# A minibinder along the sheet edge of YjhB

We started with an 87-residue minibinder set against the ADP-ribose pyrophosphatase YjhB, a NUDIX family protein from Chloroflexota.

The target sequence: MTSLLVRLWRRLKIGPLQWYLLWLTHSTFLIGVSGVILNEQEQVLLLRHRFWKPGSWGLPGGYMEAGEALDEALIRELKEETGYTIAVERLLRMVSGYKLRVEVTFLARLVGGELHLDSREVLEARFFAPDELPAGLLRSHRHLIEQVVQDPQAGPFLARSRSVQ

The starting binder: SDDLTKLDEFRLGDLTVVVYLDDDGNIEVFIFNRDGTLVAIVTVEDDDGDRIYIMDFSPEGDKSDNEEIARYAFEIFAIARAFADAQ

Predicted structure:
Amino acid sequence: MTSLLVRLWRRLKIGPLQWYLLWLTHSTFLIGVSGVILNEQEQVLLLRHRFWKPGSWGLPGGYMEAGEALDEALIRELKEETGYTIAVERLLRMVSGYKLRVEVTFLARLVGGELHLDSREVLEARFFAPDELPAGLLRSHRHLIEQVVQDPQAGPFLARSRSVQ
Amino acid sequence: SDDLTKLDEFRLGDLTVVVYLDDDGNIEVFIFNRDGTLVAIVTVEDDDGDRIYIMDFSPEGDKSDNEEIARYAFEIFAIARAFADAQ
């Protein structure tokens, strides 16, 4: 549906000013990207981070920079934090509702590189078998990993589809 | 096992969006593509005072499905919020 107001707006040809006005009148959010990264043995990469609660583990990731695609941001963060090279396979999860951020999680595969930690922030990087995930892993990350790795093709979605039919 | 009660259904482009209520009073929003395949689920949770909307994407969904979901993401999350508010 096209309104007269929309047509008039387009005729004014003030696009850059239009985007600046939108930017000033709307909230801005950080875009967090993270990954469930699998090696050839189907083990999951987890990190311990200097600024996280002692003993906790979590999915690797970081924040998107201006001009990046979401998968590019994850690839860059993995290389920077660990030295690993990954191939992104698919989107797993998006979370909205936080005041300052949106979170996006991908499934990805380790395809190269050698472990070299950015020791300023990352204390440890390790692959875990899905049935041996560490106790200090965040509950939301554990749940996501279990759903994806144990039945990546059909798991919870297929079971839920059947239960509602 | 918990049963889901269907509350309502919406067509958004090629997507069929179905709202369910579980036995605990929680909303789950199922997103089906044109072929009837479940391609995403939205759940609503409280995380330390924030109400957050978690969309999980099915491995059965392809890039076209995910693009259609993105096209209607505002409406999908608005539906989830409206039904969560009604509970």

Every structure and binding effect here, however plausible, was computed rather than measured.

The binder's fifth strand lay alongside a target strand, with binder Tyr53, Met55 and Phe57 making backbone hydrogen bonds to target Ser96, Met94 and Leu92, respectively. Salt bridges joined binder Asp50 to target Lys99 and binder Asp56 to target Arg93. Nearby, binder Phe30, Leu38 and Ile41 rested against the target helix carrying Phe157, Arg160 and Val164.

Each design was built on, and compared with, the best one so far, which we will call the incumbent.

## The paired strands and their surroundings

The first design, D50K+F77W, left the binder's predicted hold on the target looser than at the start. Binder Lys50 lay against target Gly97 and Tyr98, but the salt bridge to target Lys99 was gone. Binder Trp77 only grazed target Ser96, as the phenylalanine had. Placing like charges together was a plausible cost, though this design could not separate the two edits.

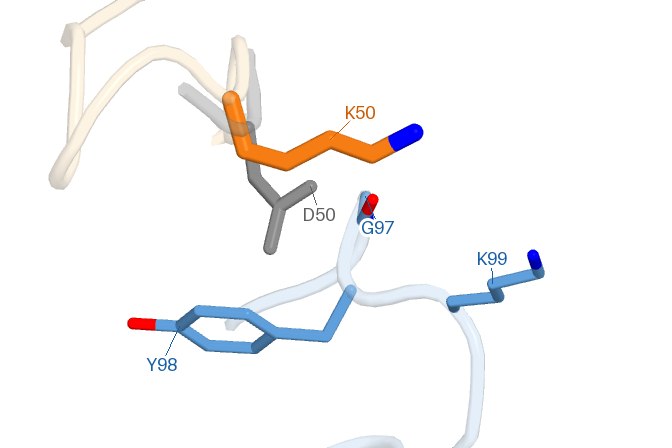
Binder edit D50K, with the old side chain in gray, the new one in orange, and target Gly97, Tyr98 and Lys99 in blue. Throughout, dashed lines are the polar contacts of just the one model drawn; some don't hold up in repeat predictions, and the text doesn't count them.

After D56Q, the binder was predicted to hold on more loosely than the incumbent. The glutamine kept the contact with target Phe157 and made a hydrogen bond to target Gln147, but gave up the salt bridge to target Arg93. A neutral amide apparently could not make up for the charge pair.

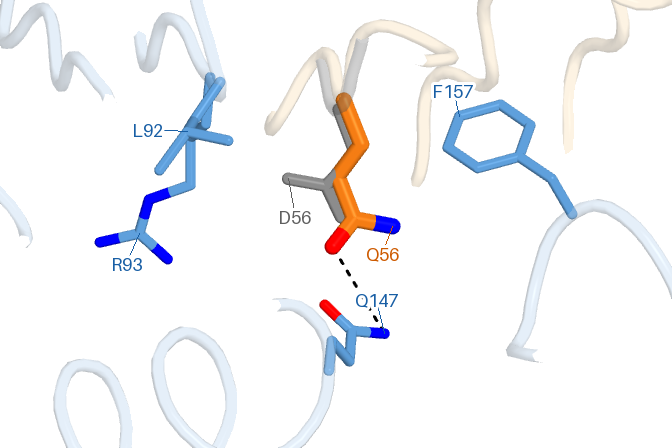
D56Q beside target Leu92, Arg93, Gln147 and Phe157.

At the same position, D56L seemed strongly unfavorable to modelled binding. The binder could not be placed reliably, so there were no new contacts to read. Leucine offers an arginine neither charge nor side-chain hydrogen bonds, which may be why it cost more than glutamine. Binder Asp56 stayed.

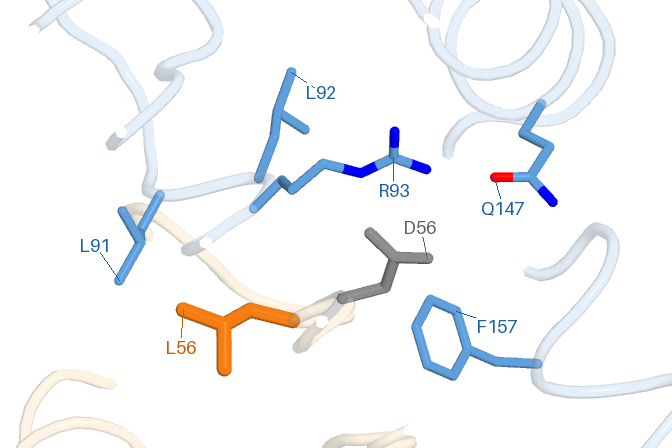
D56L laid onto the incumbent's pose, with target Leu91, Leu92, Arg93, Gln147 and Phe157.

V39L+Y53F was computed to enhance affinity, and this design became the incumbent. Binder Val39, on the fourth strand, had made no lasting contact, whereas leucine brushed target Phe157. Binder Phe53 kept the backbone hydrogen bond to target Ser96. Elsewhere, binder Tyr20 lost touch with target Val164, while target Arg160 lost its salt bridge with binder Glu28 and its contact with binder Phe30. These changes did not readily explain the gain, and neither edit could be credited alone.

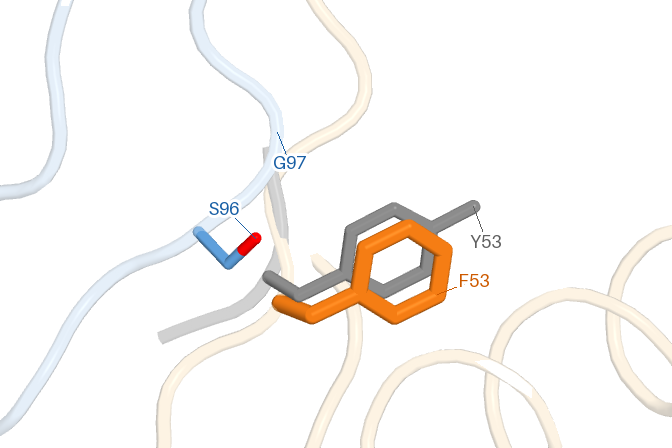
Y53F beside target Ser96 and Gly97.

## Between the target's helix and strand

E45K left the predicted hold far looser than the incumbent's. In the incumbent, binder Glu45 reached from the fourth strand to form a salt bridge with target Arg160. The lysine variant had no dependable placement. Most likely, reversing the charge turned an attraction to the target helix into a repulsion.

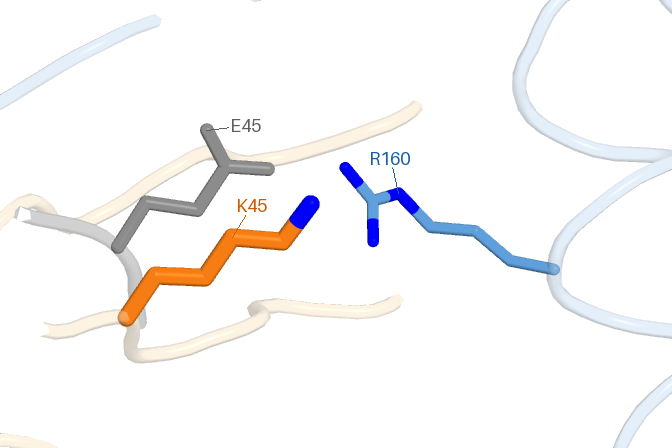
E45K laid onto the incumbent's pose, with target Arg160.

After L38T+M55Q, the binder was expected to grip far more loosely than the incumbent. Binder Leu38, in a loop, had leaned on target Phe157, and binder Met55 had paired with the backbone of target Met94. Where the variant sat was uncertain. Both edits made hydrophobic side chains more polar, and either could have weakened the packing.

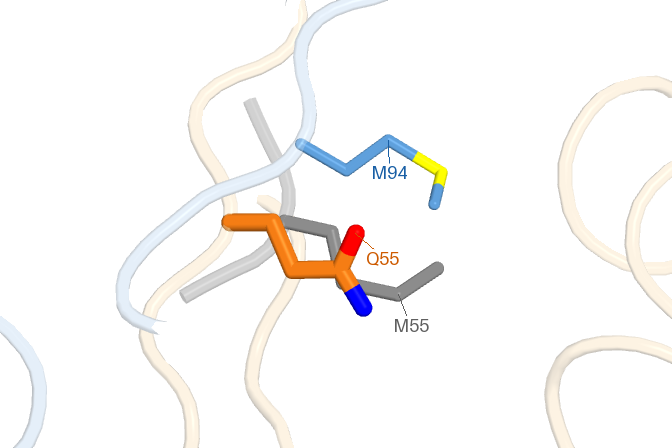
M55Q laid onto the incumbent's pose, with target Met94.

Placed in the incumbent, M55E+P59E appeared highly unfavorable to predicted binding. Binder Met55 had sat in the middle of the strand pairing, and binder Pro59, just past the strand, had nestled against target Arg90, Gln153 and Ala154. No trustworthy arrangement emerged for the variant. Burying charge or losing proline's rigidity could have been responsible, but the edits were not tested separately.

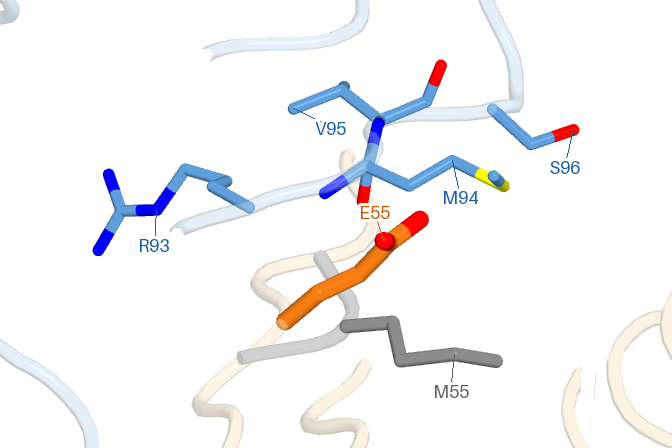
M55E laid onto the incumbent's pose, with target Arg93, Met94, Val95 and Ser96.

## The binder's helix and the loop before it

In the modelled complex, F77Y was an affinity-reducing edit. The incumbent's Phe77 lay against target Met94 and Ser96, while tyrosine only skimmed the serine. The added hydroxyl may have been a poor match for the nonpolar surface of the methionine.

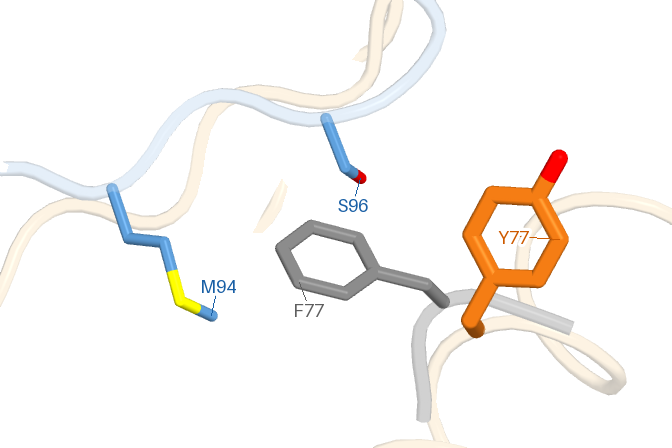
F77Y beside target Met94 and Ser96.

A70L made the predicted hold tighter than the incumbent's and was carried forward. Alanine at this position in the binder's helix had no persistent contact, but leucine reached target Leu91. Binder Ala73 also came against target Met94. The longer side chain probably filled a hydrophobic gap and helped seat the helix on the target's strand.

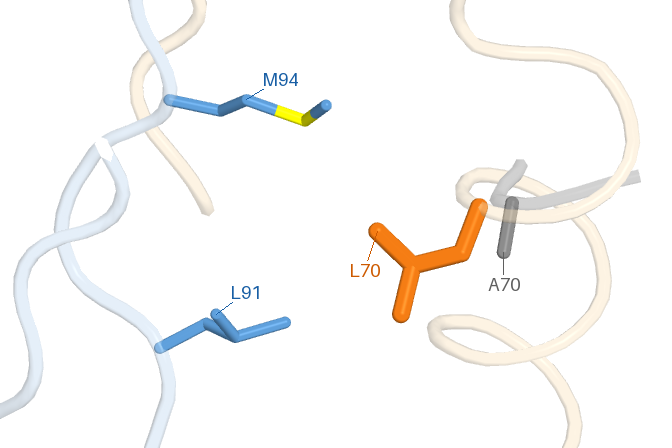
A70L beside target Leu91 and Met94.

After D62S, the binder was predicted to hold on more tightly still, and this design became the incumbent. Neither aspartate nor serine at this binder loop position kept up any contact with the target, so the contacts left the gain unexplained. An effect on loop shape or overall charge was possible.

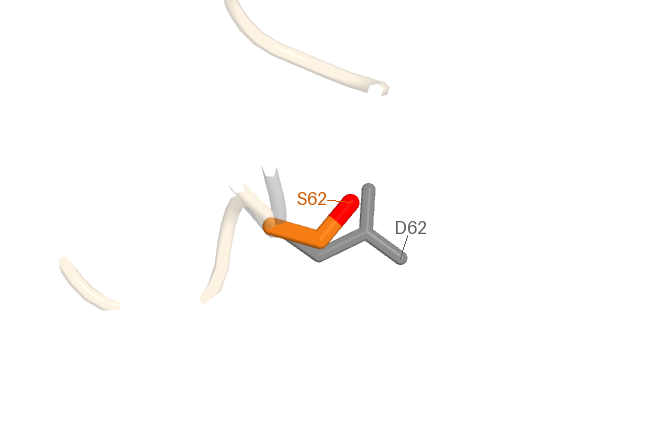
D62S, with no target residue close enough to be drawn.

F74M seemed inconsequential for computed binding, and the incumbent stayed. Binder Phe74 had reached from the helix to target Val102, whereas methionine found no steady partner. That suggested the contact with this valine contributed little.

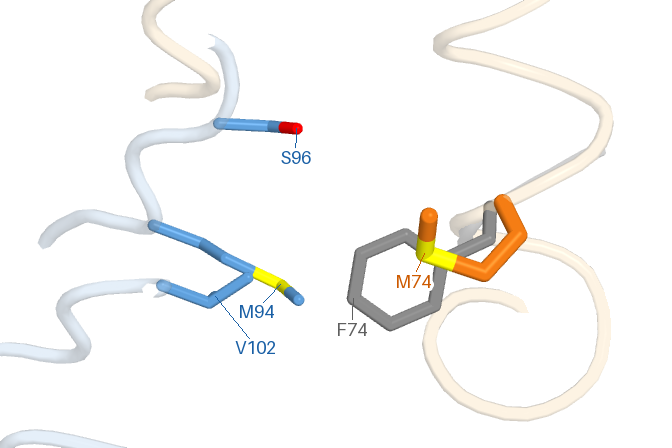
F74M beside target Met94, Ser96 and Val102.

## Along the pairing, from end to end

For the complex as modelled, I52D reduced affinity relative to the incumbent. Binder Ile52 had covered target Val95, Gly97 and Tyr98. Aspartate kept only the valine, and binder Asp47 also stopped resting against target Tyr98. A short, charged side chain seemed unable to support this patch as the branched hydrocarbon had.

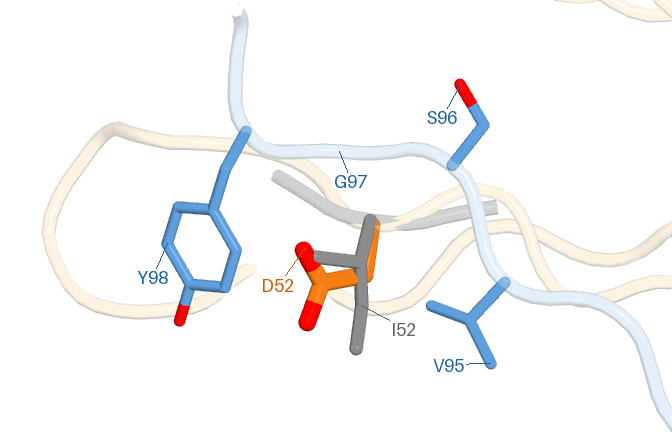
I52D beside target Val95, Ser96, Gly97 and Tyr98.

D50K, this time alone, left the predicted hold looser than the incumbent's. Both side chains touched target Tyr98, but with lysine present, binder Ile52 lost contact with target Gly97. This incumbent's Asp50 had no salt bridge to target Lys99, so a broken bridge could not be the explanation here. Positive charge near that lysine, or disturbed local packing, would fit both designs carrying this edit.

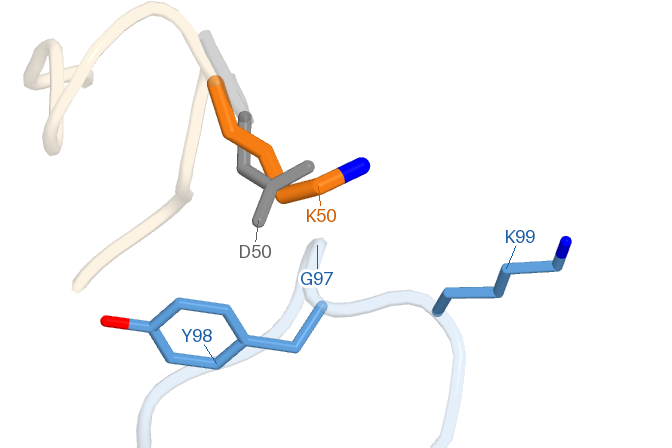
D50K beside target Gly97, Tyr98 and Lys99.

After F77Y, now made with A70L and D62S in place, the binder was expected to hold on less tightly than the incumbent. This time tyrosine preserved the contacts with target Met94 and Ser96 and added a hydrogen bond to that methionine's backbone. An extra hydrogen bond need not be a net gain, since the hydroxyl must give up water to form it. Both tyrosine designs pointed to a preference for a wholly nonpolar ring.

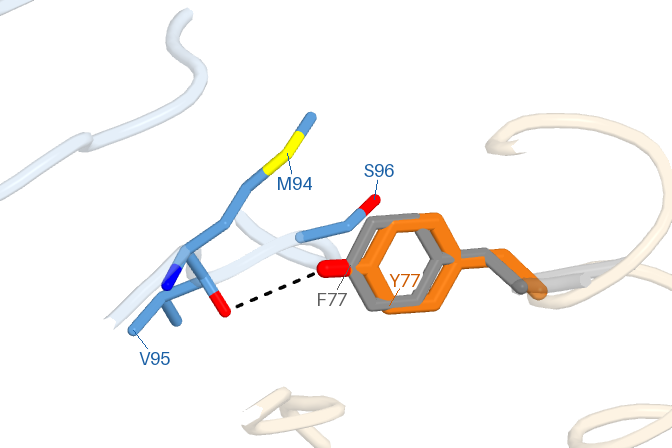
F77Y beside target Met94, Val95 and Ser96.

Set into the incumbent, S58Y appeared unfavorable to predicted binding. Binder Ser58, in the loop after the fifth strand, had touched target Phe157, and tyrosine spread across target Gly155 and Pro156 as well. The broader contact did not explain the loss, though the bulky ring may have crowded this corner.

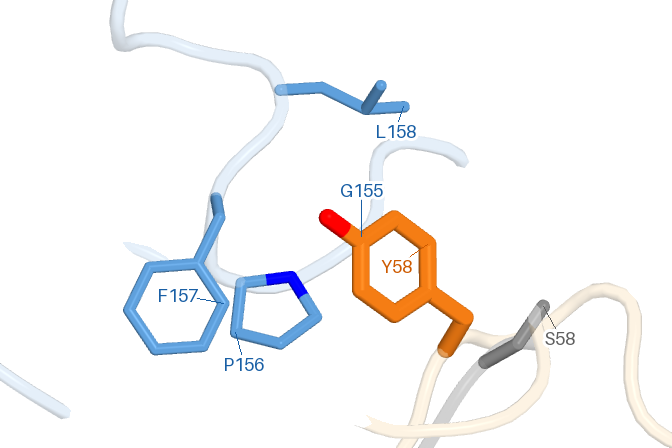
S58Y beside target Gly155, Pro156, Phe157 and Leu158.

## The interface as a whole

The best design carried V39L+Y53F+D62S+A70L. It was predicted to bind far better than the start, and its interface was modelled with confidence.

Its sequence: SDDLTKLDEFRLGDLTVVVYLDDDGNIEVFIFNRDGTLLAIVTVEDDDGDRIFIMDFSPEGSKSDNEEILRYAFEIFAIARAFADAQ

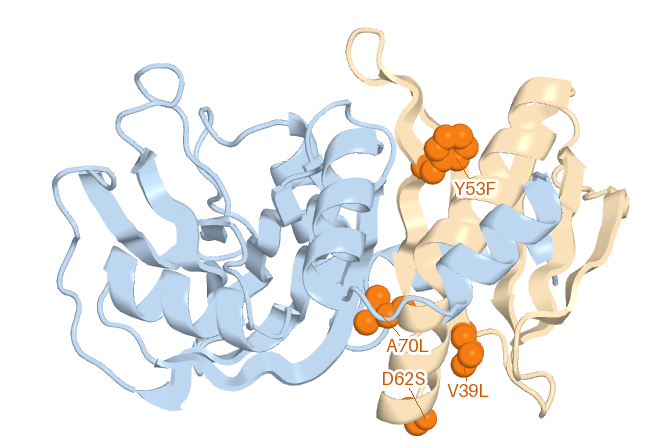
The whole final complex, with the target in pale blue, the binder in pale orange, and side chains that differ from the start as orange spheres.

The predictions favored a binder whose strand paired, through positions 53, 55 and 57, with the backbone of target Ser96, Met94 and Leu92. Around that pairing they favored nonpolar side chains: binder Ile52 over target Val95 and Tyr98, binder Leu70 against target Leu91, and binder Phe77 against target Met94. They also favored acids, with binder Asp56 and Glu45 meeting target Arg93 and Arg160, and binder Asp50 beside the target loop carrying Lys99.

Support for binder Leu38, Met55 and Pro59, and for binder Leu39 with Phe53, came only from paired edits. Serine was preferred to aspartate at binder position 62 for no visible reason, and position 74 tolerated methionine.

On the binder, the predictions argued against lysine at 45 or 50, loss of the acid at 56, aspartate at 52, a hydroxyl on the ring at 77, and a bulky ring at 58. Overall, they favored a paired strand with hydrophobic packing around it and acids facing the target's Arg93 and Arg160.